Side-chain substitutions in a nanobody designed against DNA polymerase III subunit chi

The target is DNA polymerase III subunit chi from Piscirickettsiaceae.

Target sequence: MNTNAMPSDTPDVLFYVLNSSDLASRQHFVCKLVQKIWQQNRHCDICCHHPAELTALDEAIWLFKPEAFIPHAIAQNPPAPIQLWFDQVDRPCHDILVNLHPDFQTYFQSYQRTIEVLDQSPELIQRGRDRWRRYQSLGFDPVLHKIP

Starting nanobody sequence: EVQLVESGGGLVQPGGSLRLSCAASGFPFDEFTMSWVRQAPGKGLEWIGRISPFGFTSYNPSLKSLVTISRDNSKNTLYLQMNSLRAEDTATYYCARRRPVDLLTPPGGGGLAYWGQGTTVTVSS

The two are predicted to dock like this:
């Protein structure tokens, strides 16, 4: 097969599009993702935009399930497999990036996997379309998962 | 089970136009980027282009002016419009779906995984 015109799948890009529109549902889904990432012995950076959003997510991960033990921290303080970052990731783990920030993260290419978590709010619908196009223009072929 | 069935091939004169269809079933069509590829007699596979779930297209630069890919998610159908056909466009045309990838799939597991049987287009006078 002549594949020199085909987009690269390494690193990969996953889009999760929720059927909800509220922040709490989006953050709950992120907790599910983080639990699965940790259970697979993988590392994850989560990039947020607002300090209040970061604080709420940190608490949500802490309280996710009674039996849940998801080691996480903020900005490598202390080191942990799951890290929360405000605005930018200063020390990337280079494994999984979960992008909750409104900006496109040009450093995503240093990760094995980038995850976009979107929902049915008008802002996130538009953001999802713009980001999909941006990833495609850089030679990637994103994968879509609709969450009921 | 995943099924892709191409149709619309046949004999066409040089300069003519043809629209191919691909009926998809057995998977959530509206979540998958779909591709068209072709294989001329005695040649390797040539990627034509793809279309995202949202309708964004990307084409092989050598074919961009000759083809248009579209999809109808309500009918689970992928289309390839070909214009100004030439003898060198004689080939078997296949629709293809990318390999599924989720959180549990190791990175780098992409590419095309499922193919139809193909539909043959012959361009001759």
């Amino acid at each position: 097969m002549n594949t020199n015109a085909m987009p690269s799948d390494t690193p990969d890009v996953l889009f999760y599009v929720l059927n909800s529109s509220d922040l709490a549902s989006r953050q709950h889904f992120v907790c599910k993702l983080v639990q699965k990432i940790w259970q697979q012995n993988r590392h994850c950076d989560i990039c947020c935009h607002h300090p209040a959003e970061l604080t709420a997510l940190d608490e949500a991960i802490w309280l996710f399930k009674p039996e849940a033990f998801i080691p996480h921290a903020i900005a490598q303080n202390p080191p942990a497999p799951i890290q929360l970052w405000f605005d930018q990731v200063d020390r990337p783990c280079h494994d999984i990036l979960v992008n909750l920030h409104p900006d496109f993260q040009t450093y995503f290419q240093s990760y094995q996997r980038t995850i976009e978590v979107l929902d049915q709010s008008p802002e996130l619908i538009q953001r999802g379309r713009d980001r999909w196009r941006r990833y495609q223009s850089l030679g990637f072929d994103p994968v879509l998962h609709k969450i009921p | 089970e995943v099924q892709l069935v191409e149709s619309g091939g046949g004999l066409v004169q040089p300069g003519g136009s043809l629209r191919l269809s691909c009926a998809a079933s057995g998977f959530p069509f509206d979540e998958f980027t779909m591709s068209w590829v072709r294989q001329a007699p005695g040649k390797g596979l040539e990627w034509i282009g793809r279309i995202s779930p949202f309708g964004f297209t990307s084409y092989n630069p050598s074919l961009k002016s000759l083809v248009t890919i579209s999809r109808d998610n309500s009918k689970n159908t992928l289309y390839l419009q070909m214009n100004s056909l030439r003898a060198e466009d004689t080939a078997t045309y296949y629709c293809a779906r990318r390999r599924p990838v989720d959180l549990l799939t190791p990175p780098g597991g992409g590419g095309l995984a499922y193919w139809g049987q193909g539909t043959t287009v012959t361009v001759s006078s």

All structures described here are computed predictions, and all outcomes are calculated from their interfaces rather than measured.

Relative to the starting design, which is the current lead, Leu103Val is predicted to bind about the same. Leu103, in the binder's CDR3 loop, rests against the target's helical residues Leu33, Lys36 and Ile37, while its backbone hydrogen-bonds to target Tyr16 and Arg113. Valine keeps all these contacts, suggesting that a shorter hydrophobic side chain suffices. The lead retains leucine.

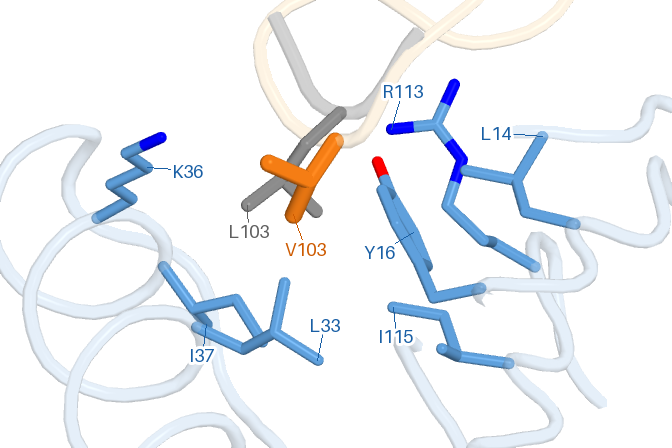
Leu103Val, with the old side chain in gray, the new one in orange and target residues, including Tyr16, Leu33, Lys36 and Ile37, in blue. In every panel, a dashed line is a polar contact in that particular model; only those that persist from model to model count as bonds in the text.

The variant containing Phe56Ser + Arg98Tyr + Leu104Pro is predicted to bind far more loosely and is dropped. In the lead, Phe56 of CDR2 lies against target Arg129, Trp132 and Arg133. In CDR3, Arg98 forms a salt bridge with target Asp141, and Leu104 touches target Gln40. The variant cannot be placed reliably on the target. Losing the ring at 56, losing the charge at 98 or constraining the backbone at 104 could each contribute.

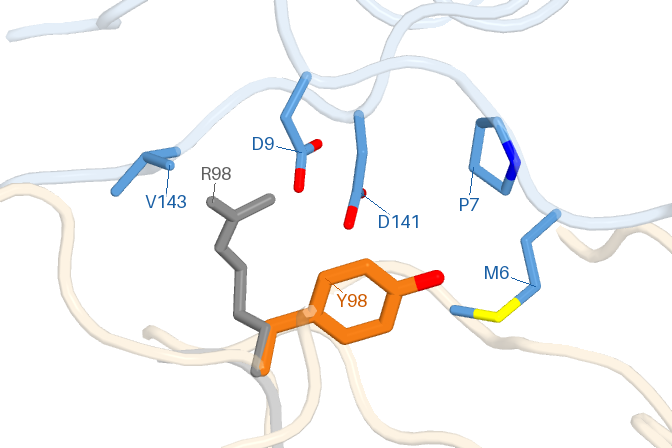
Arg98Tyr, superimposed on the earlier design's pose, near target Asp141 and Val143.

With Ser52Asp, the binder is expected to bind more strongly than the current lead. Ser52 in CDR2 simply touches target Trp132. Aspartate keeps that contact and accepts hydrogen bonds from Trp132 and Gln136 on the target helix. These bonds plausibly outweigh the contacts that binder Phe56 loses with target Arg129 and Trp132. This variant becomes the lead.

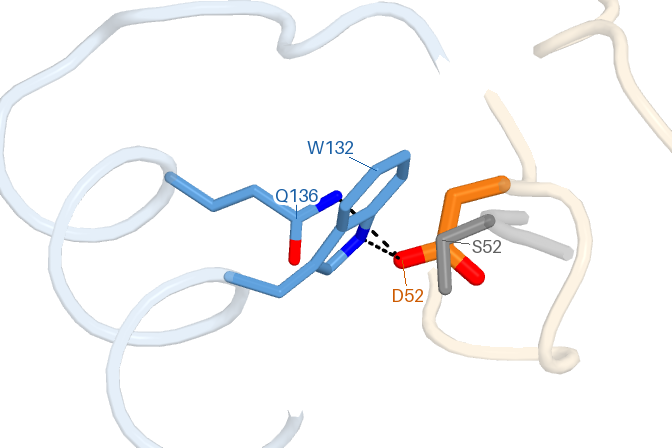
Ser52Asp beside target Trp132 and Gln136.

Pro100Ala appears to improve predicted binding and is carried forward. Neither residue at this CDR3 position makes a lasting contact with the target, but the backbone of binder Gly108 gains a hydrogen bond to target Asp12. The effect is probably indirect, with removal of the proline ring letting the loop settle differently.

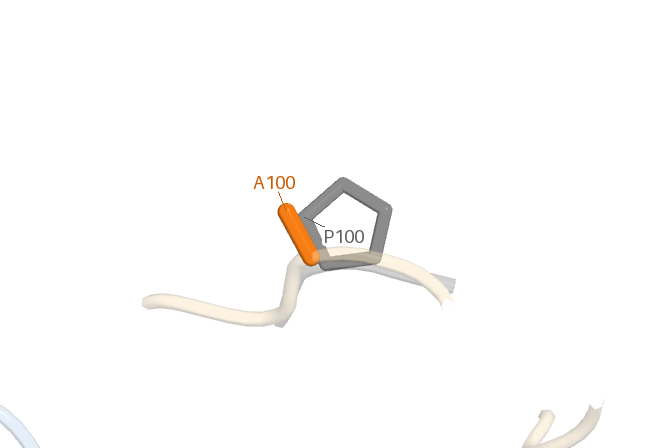
Pro100Ala, with no target residue near enough to be drawn.

In predicted binding, Ser58Asp leaves the binder on par with the current lead. Neither serine nor aspartate at this CDR2 position engages the target consistently, so the added charge seems to have no partner in this variant. The lead is unchanged.

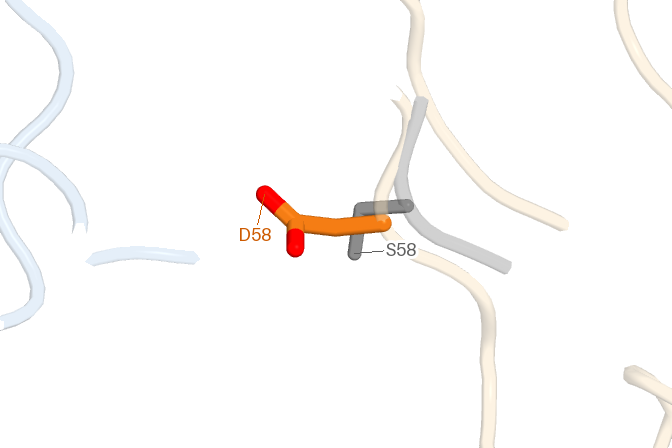
Ser58Asp, with no target residue within drawing range.

Relative to the current lead, Thr105Gly is expected to bind about the same. This CDR3 residue hydrogen-bonds to target Arg113 through its backbone, which glycine can also do. Nearby contacts shift: binder Val101, Leu103 and Leu104 gain target Val143, Ile115 and Lys36, respectively, while Leu103 leaves target Ile37 and binder Pro107 leaves target Arg42 and Gln112. The gains and losses may cancel, and the lead keeps threonine.

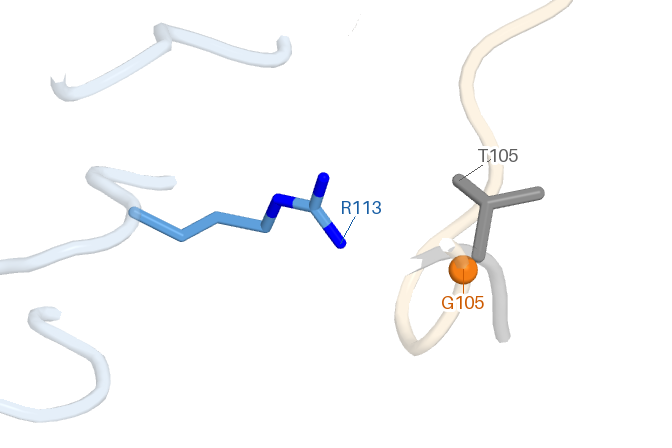
Thr105Gly beside target Arg113.

The sequence containing Leu104Ser is predicted to bind with essentially unchanged tightness and is not adopted. Leu104 meets target Gln40 through both packing and a backbone hydrogen bond, whereas serine only grazes target Lys36 and Gln40. The backbone of binder Leu103 picks up a bond to Gln40, which may compensate.

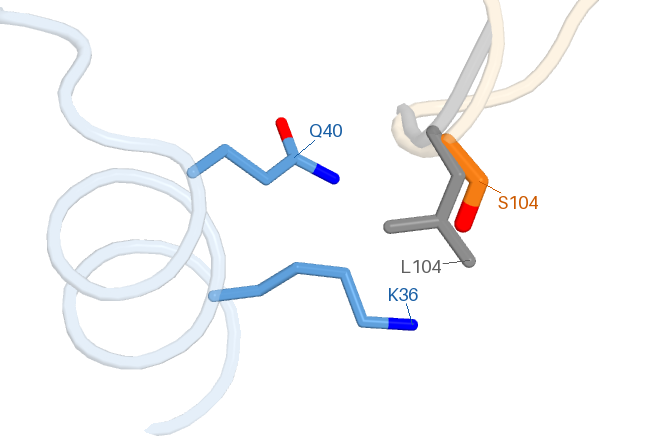
Leu104Ser near target Lys36 and Gln40.

The Thr105Tyr variant is computed to bind more weakly than the current lead and is set aside. The backbone bond to target Arg113 survives, and binder Arg98 and Val101 even gain packing, so the contacts do not explain the decline. Since threonine and glycine are both tolerated, a bulky ring may be awkward in this part of the loop.

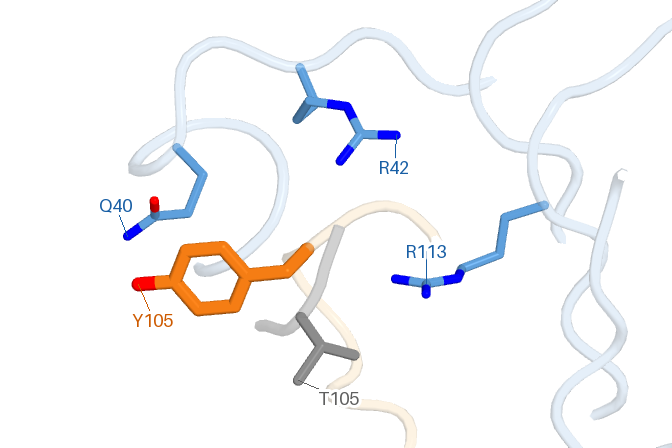
Thr105Tyr with target Gln40, Arg42 and Arg113.

Pro53Asp appears to impair predicted binding severely, so proline stays. In the lead, this CDR2 residue nestles against target Trp132 and Leu144, but the variant yields no dependable binding arrangement. Aspartate would bring a charge to a nonpolar patch and also release proline's restraint on the loop, and either could account for the loss.

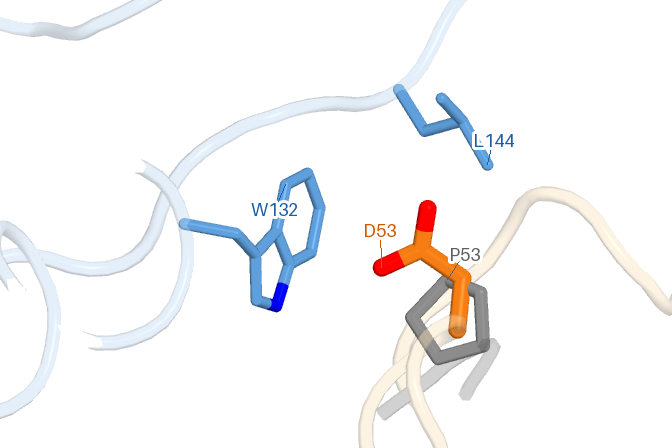
Pro53Asp, overlaid on the earlier design's pose, beside target Trp132 and Leu144.

In terms of modelled binding, Leu103Ser makes the binder inferior to the current lead. Serine preserves the backbone bonds to target Tyr16 and Arg113 and adds a side-chain bond to Tyr16, but gives up the packing against target Leu33, Lys36 and Ile37. Valine keeps that packing at no evident cost, so nonpolar contact seems to be worth more here than an extra hydrogen bond. Leucine is retained.

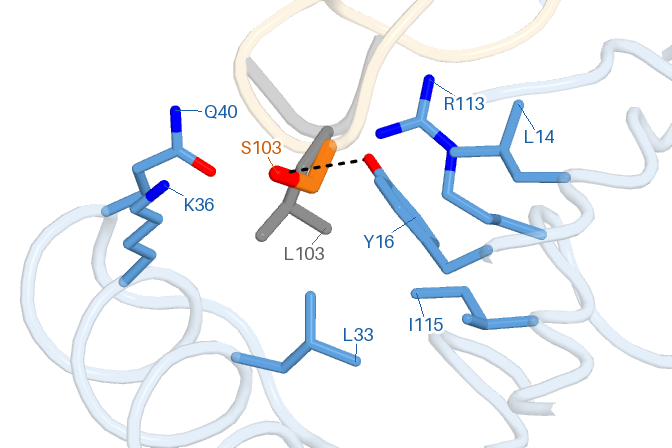
Leu103Ser among target residues including Tyr16, Leu33, Lys36 and Arg113.

Relative to the current lead, Pro107Gly is predicted to bind worse, and it is discarded. Pro107 in CDR3 leans on target Arg42 and Gln112, while glycine merely brushes target Ser8. Those same proline contacts disappear in Thr105Gly without a net penalty, so the greater flexibility of glycine at 107 may matter as well.

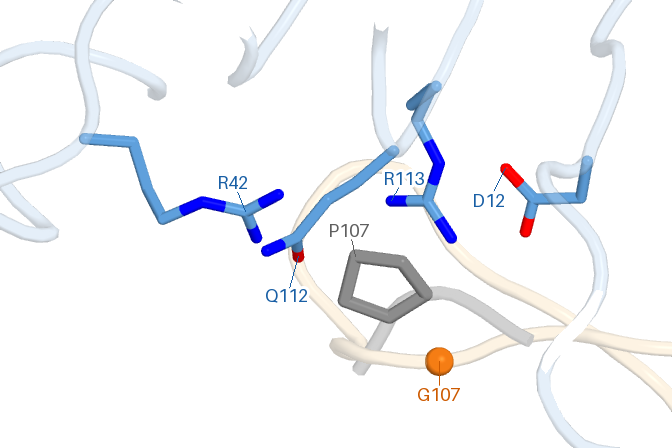
Pro107Gly near target Asp12, Arg42, Gln112 and Arg113.

The sequence containing Gly55Glu + Ser58Asp + Thr105Gly is predicted to bind more tightly and becomes the lead. Asp58 now forms a salt bridge with target Arg133, Gly105 keeps the backbone bond to target Arg113, and position 55 in CDR2 has no persistent contact before or after. Binder Glu31, Phe54 and Phe56 gain packing against target Leu144, Arg129 and Trp132, respectively. Meanwhile, binder Leu103 loses its bond to target Tyr16, and Pro107 again leaves target Arg42 and Gln112. Ser58Asp and Thr105Gly are each neutral alone and Gly55Glu is untested alone, so the gain can be assigned only to the combination.

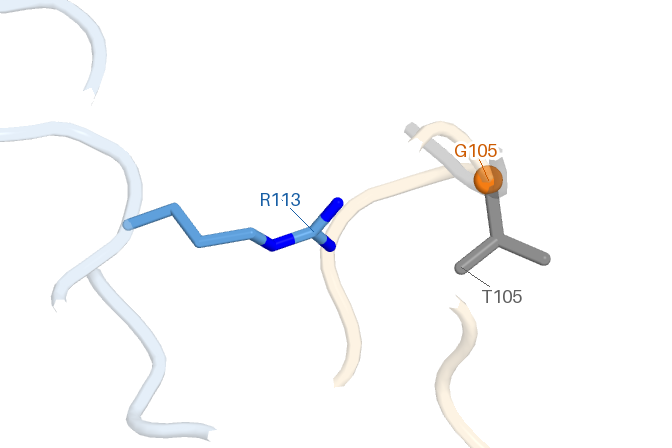
Thr105Gly in the combined variant, beside target Arg113.

With Glu31Ile + Val101Tyr + Leu103Gln, the binder is expected to bind far more weakly than the current lead, which stands. In the lead, Glu31 of CDR1 lies along target Leu144, His145 and Lys146, Val101 touches target Val143, and Leu103 meets target Leu33 and Lys36. No trustworthy placement emerges for the variant. Possible causes, inseparable here, are loss of the hydrogen bond from Glu31 to the target's Lys146 backbone, crowding at 101 and added polarity at 103.

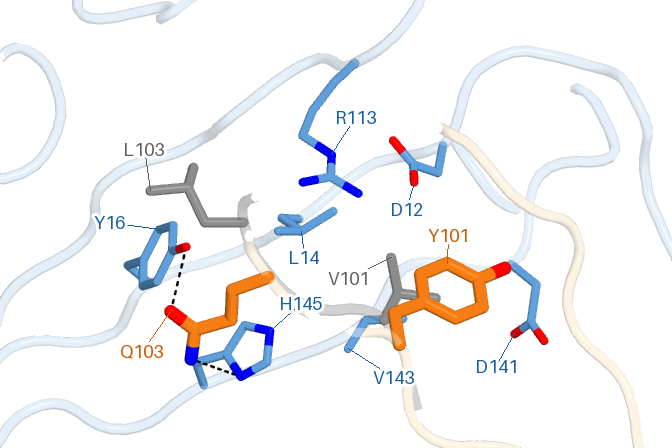
Leu103Gln and Val101Tyr, with target residues including Leu14, Tyr16, Val143 and His145.

Leu103Asp appears to impair predicted binding and is not kept. Aspartate forms a salt bridge with target Lys36 and touches target Tyr16, but leucine's packing against target Leu33 and Lys36 is gone. Although its own backbone still bonds to target Arg113, those of binder Gly105 and Pro106 no longer do. As with serine, a new polar interaction seems a poor exchange for hydrophobic contact.

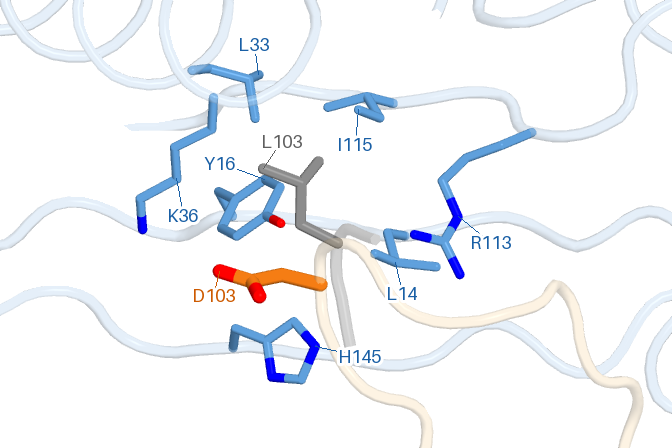
Leu103Asp among target residues including Tyr16, Leu33, Lys36 and Arg113.

In computed binding, Val101Glu makes the binder far inferior to the current lead. Glutamate retains the contact with target Val143 and the backbone bond to target His145, but places its negative charge close to target Asp12. Binder Pro106 also loses its bond to target Arg113. Repulsion between the carboxylates is the likely main cause, and valine stays.

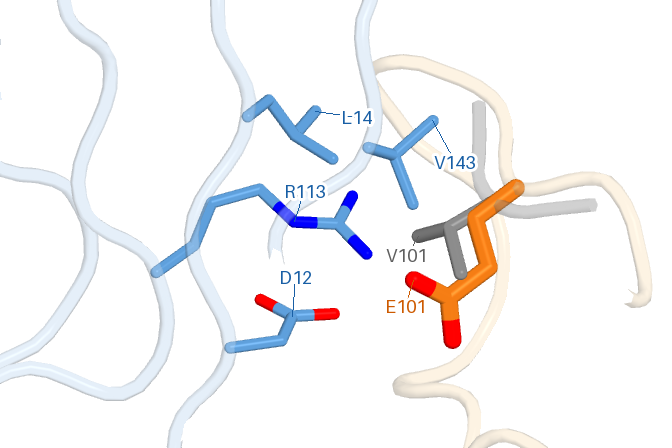
Val101Glu with target Asp12, Leu14, Arg113 and Val143.

Relative to the current lead, Arg99Lys is predicted to bind about the same. The substitution conserves the positive charge at a CDR3 position where neither side chain holds a stable contact with the target. The lead keeps arginine.

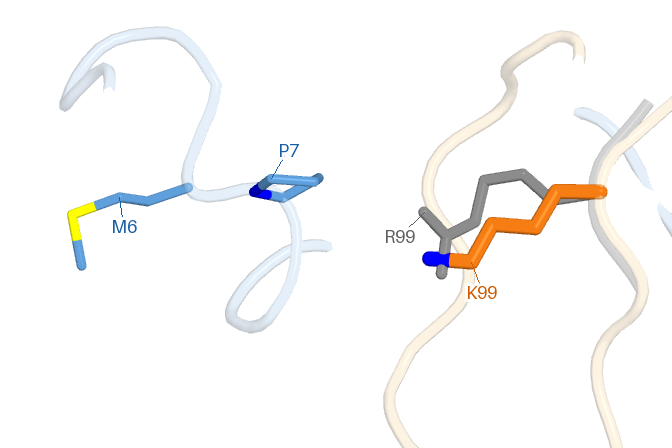
Arg99Lys near target Met6 and Pro7.

The variant containing Asp52Ser + Glu55Gly + Gly109Leu is predicted to bind more loosely and is rejected. Ser52 still touches target Trp132 but lacks aspartate's hydrogen bonds to it and to target Gln136. Binder Asp58 also loses its salt bridge with target Arg133. Neither position 55 nor position 109 in CDR3 engages the target steadily, before or after. The result agrees with the earlier benefit of Asp52 and hints that Glu55 indirectly supports the salt bridge, although no single substitution is isolated.

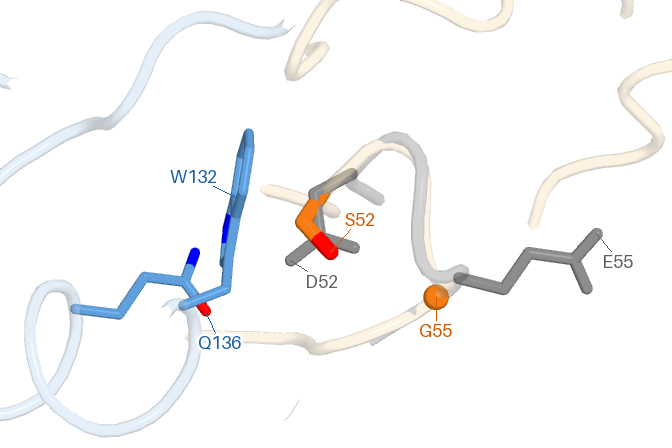
Asp52Ser and Glu55Gly, with target Trp132 and Gln136.

The best design overall carries Ser52Asp + Gly55Glu + Ser58Asp + Pro100Ala + Thr105Gly. It is predicted to bind far better than the starting nanobody, and its interface is modelled with confidence.

Final sequence: EVQLVESGGGLVQPGGSLRLSCAASGFPFDEFTMSWVRQAPGKGLEWIGRIDPFEFTDYNPSLKSLVTISRDNSKNTLYLQMNSLRAEDTATYYCARRRAVDLLGPPGGGGLAYWGQGTTVTVSS

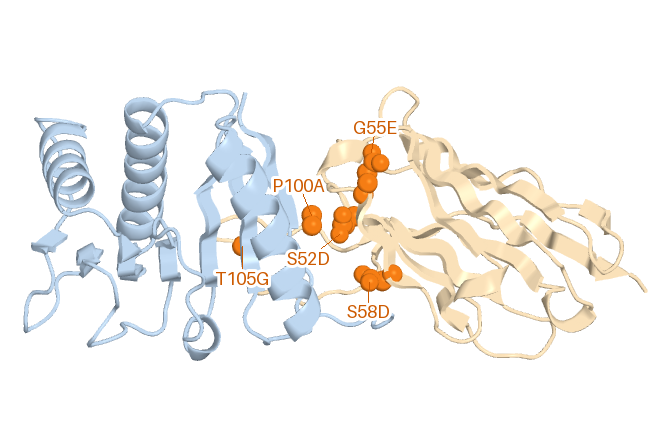
The final complex, with the target in pale blue, the binder in pale orange and the side chains that differ from the start as orange spheres.

The predictions favor a binder whose CDR2 surrounds target Trp132 with the nonpolar rings of Pro53, Phe54 and Phe56 and supplies a hydrogen-bond acceptor, Asp52, for target Trp132 and Gln136. Asp58 pairs with target Arg133 in the design that also carries Glu55 and Gly105. Binder Arg50 and Arg98 complement target Asp141, while binder Asp30 and Glu31 engage target Lys146, though none of these four is tested alone.

In CDR3, the predictions favor valine at 101, an aliphatic leucine or valine at 103, alanine over proline at 100, a small residue at 105 and proline at 107, in a loop whose backbone hydrogen-bonds to target Asp12, Arg113 and His145. Binder positions 99 and 104 tolerate lysine and serine, respectively. The changes to avoid are a negative charge at 53 or 101, a polar side chain at 103 even when it gains a hydrogen bond or salt bridge, a bulky ring at 105 and glycine at 107.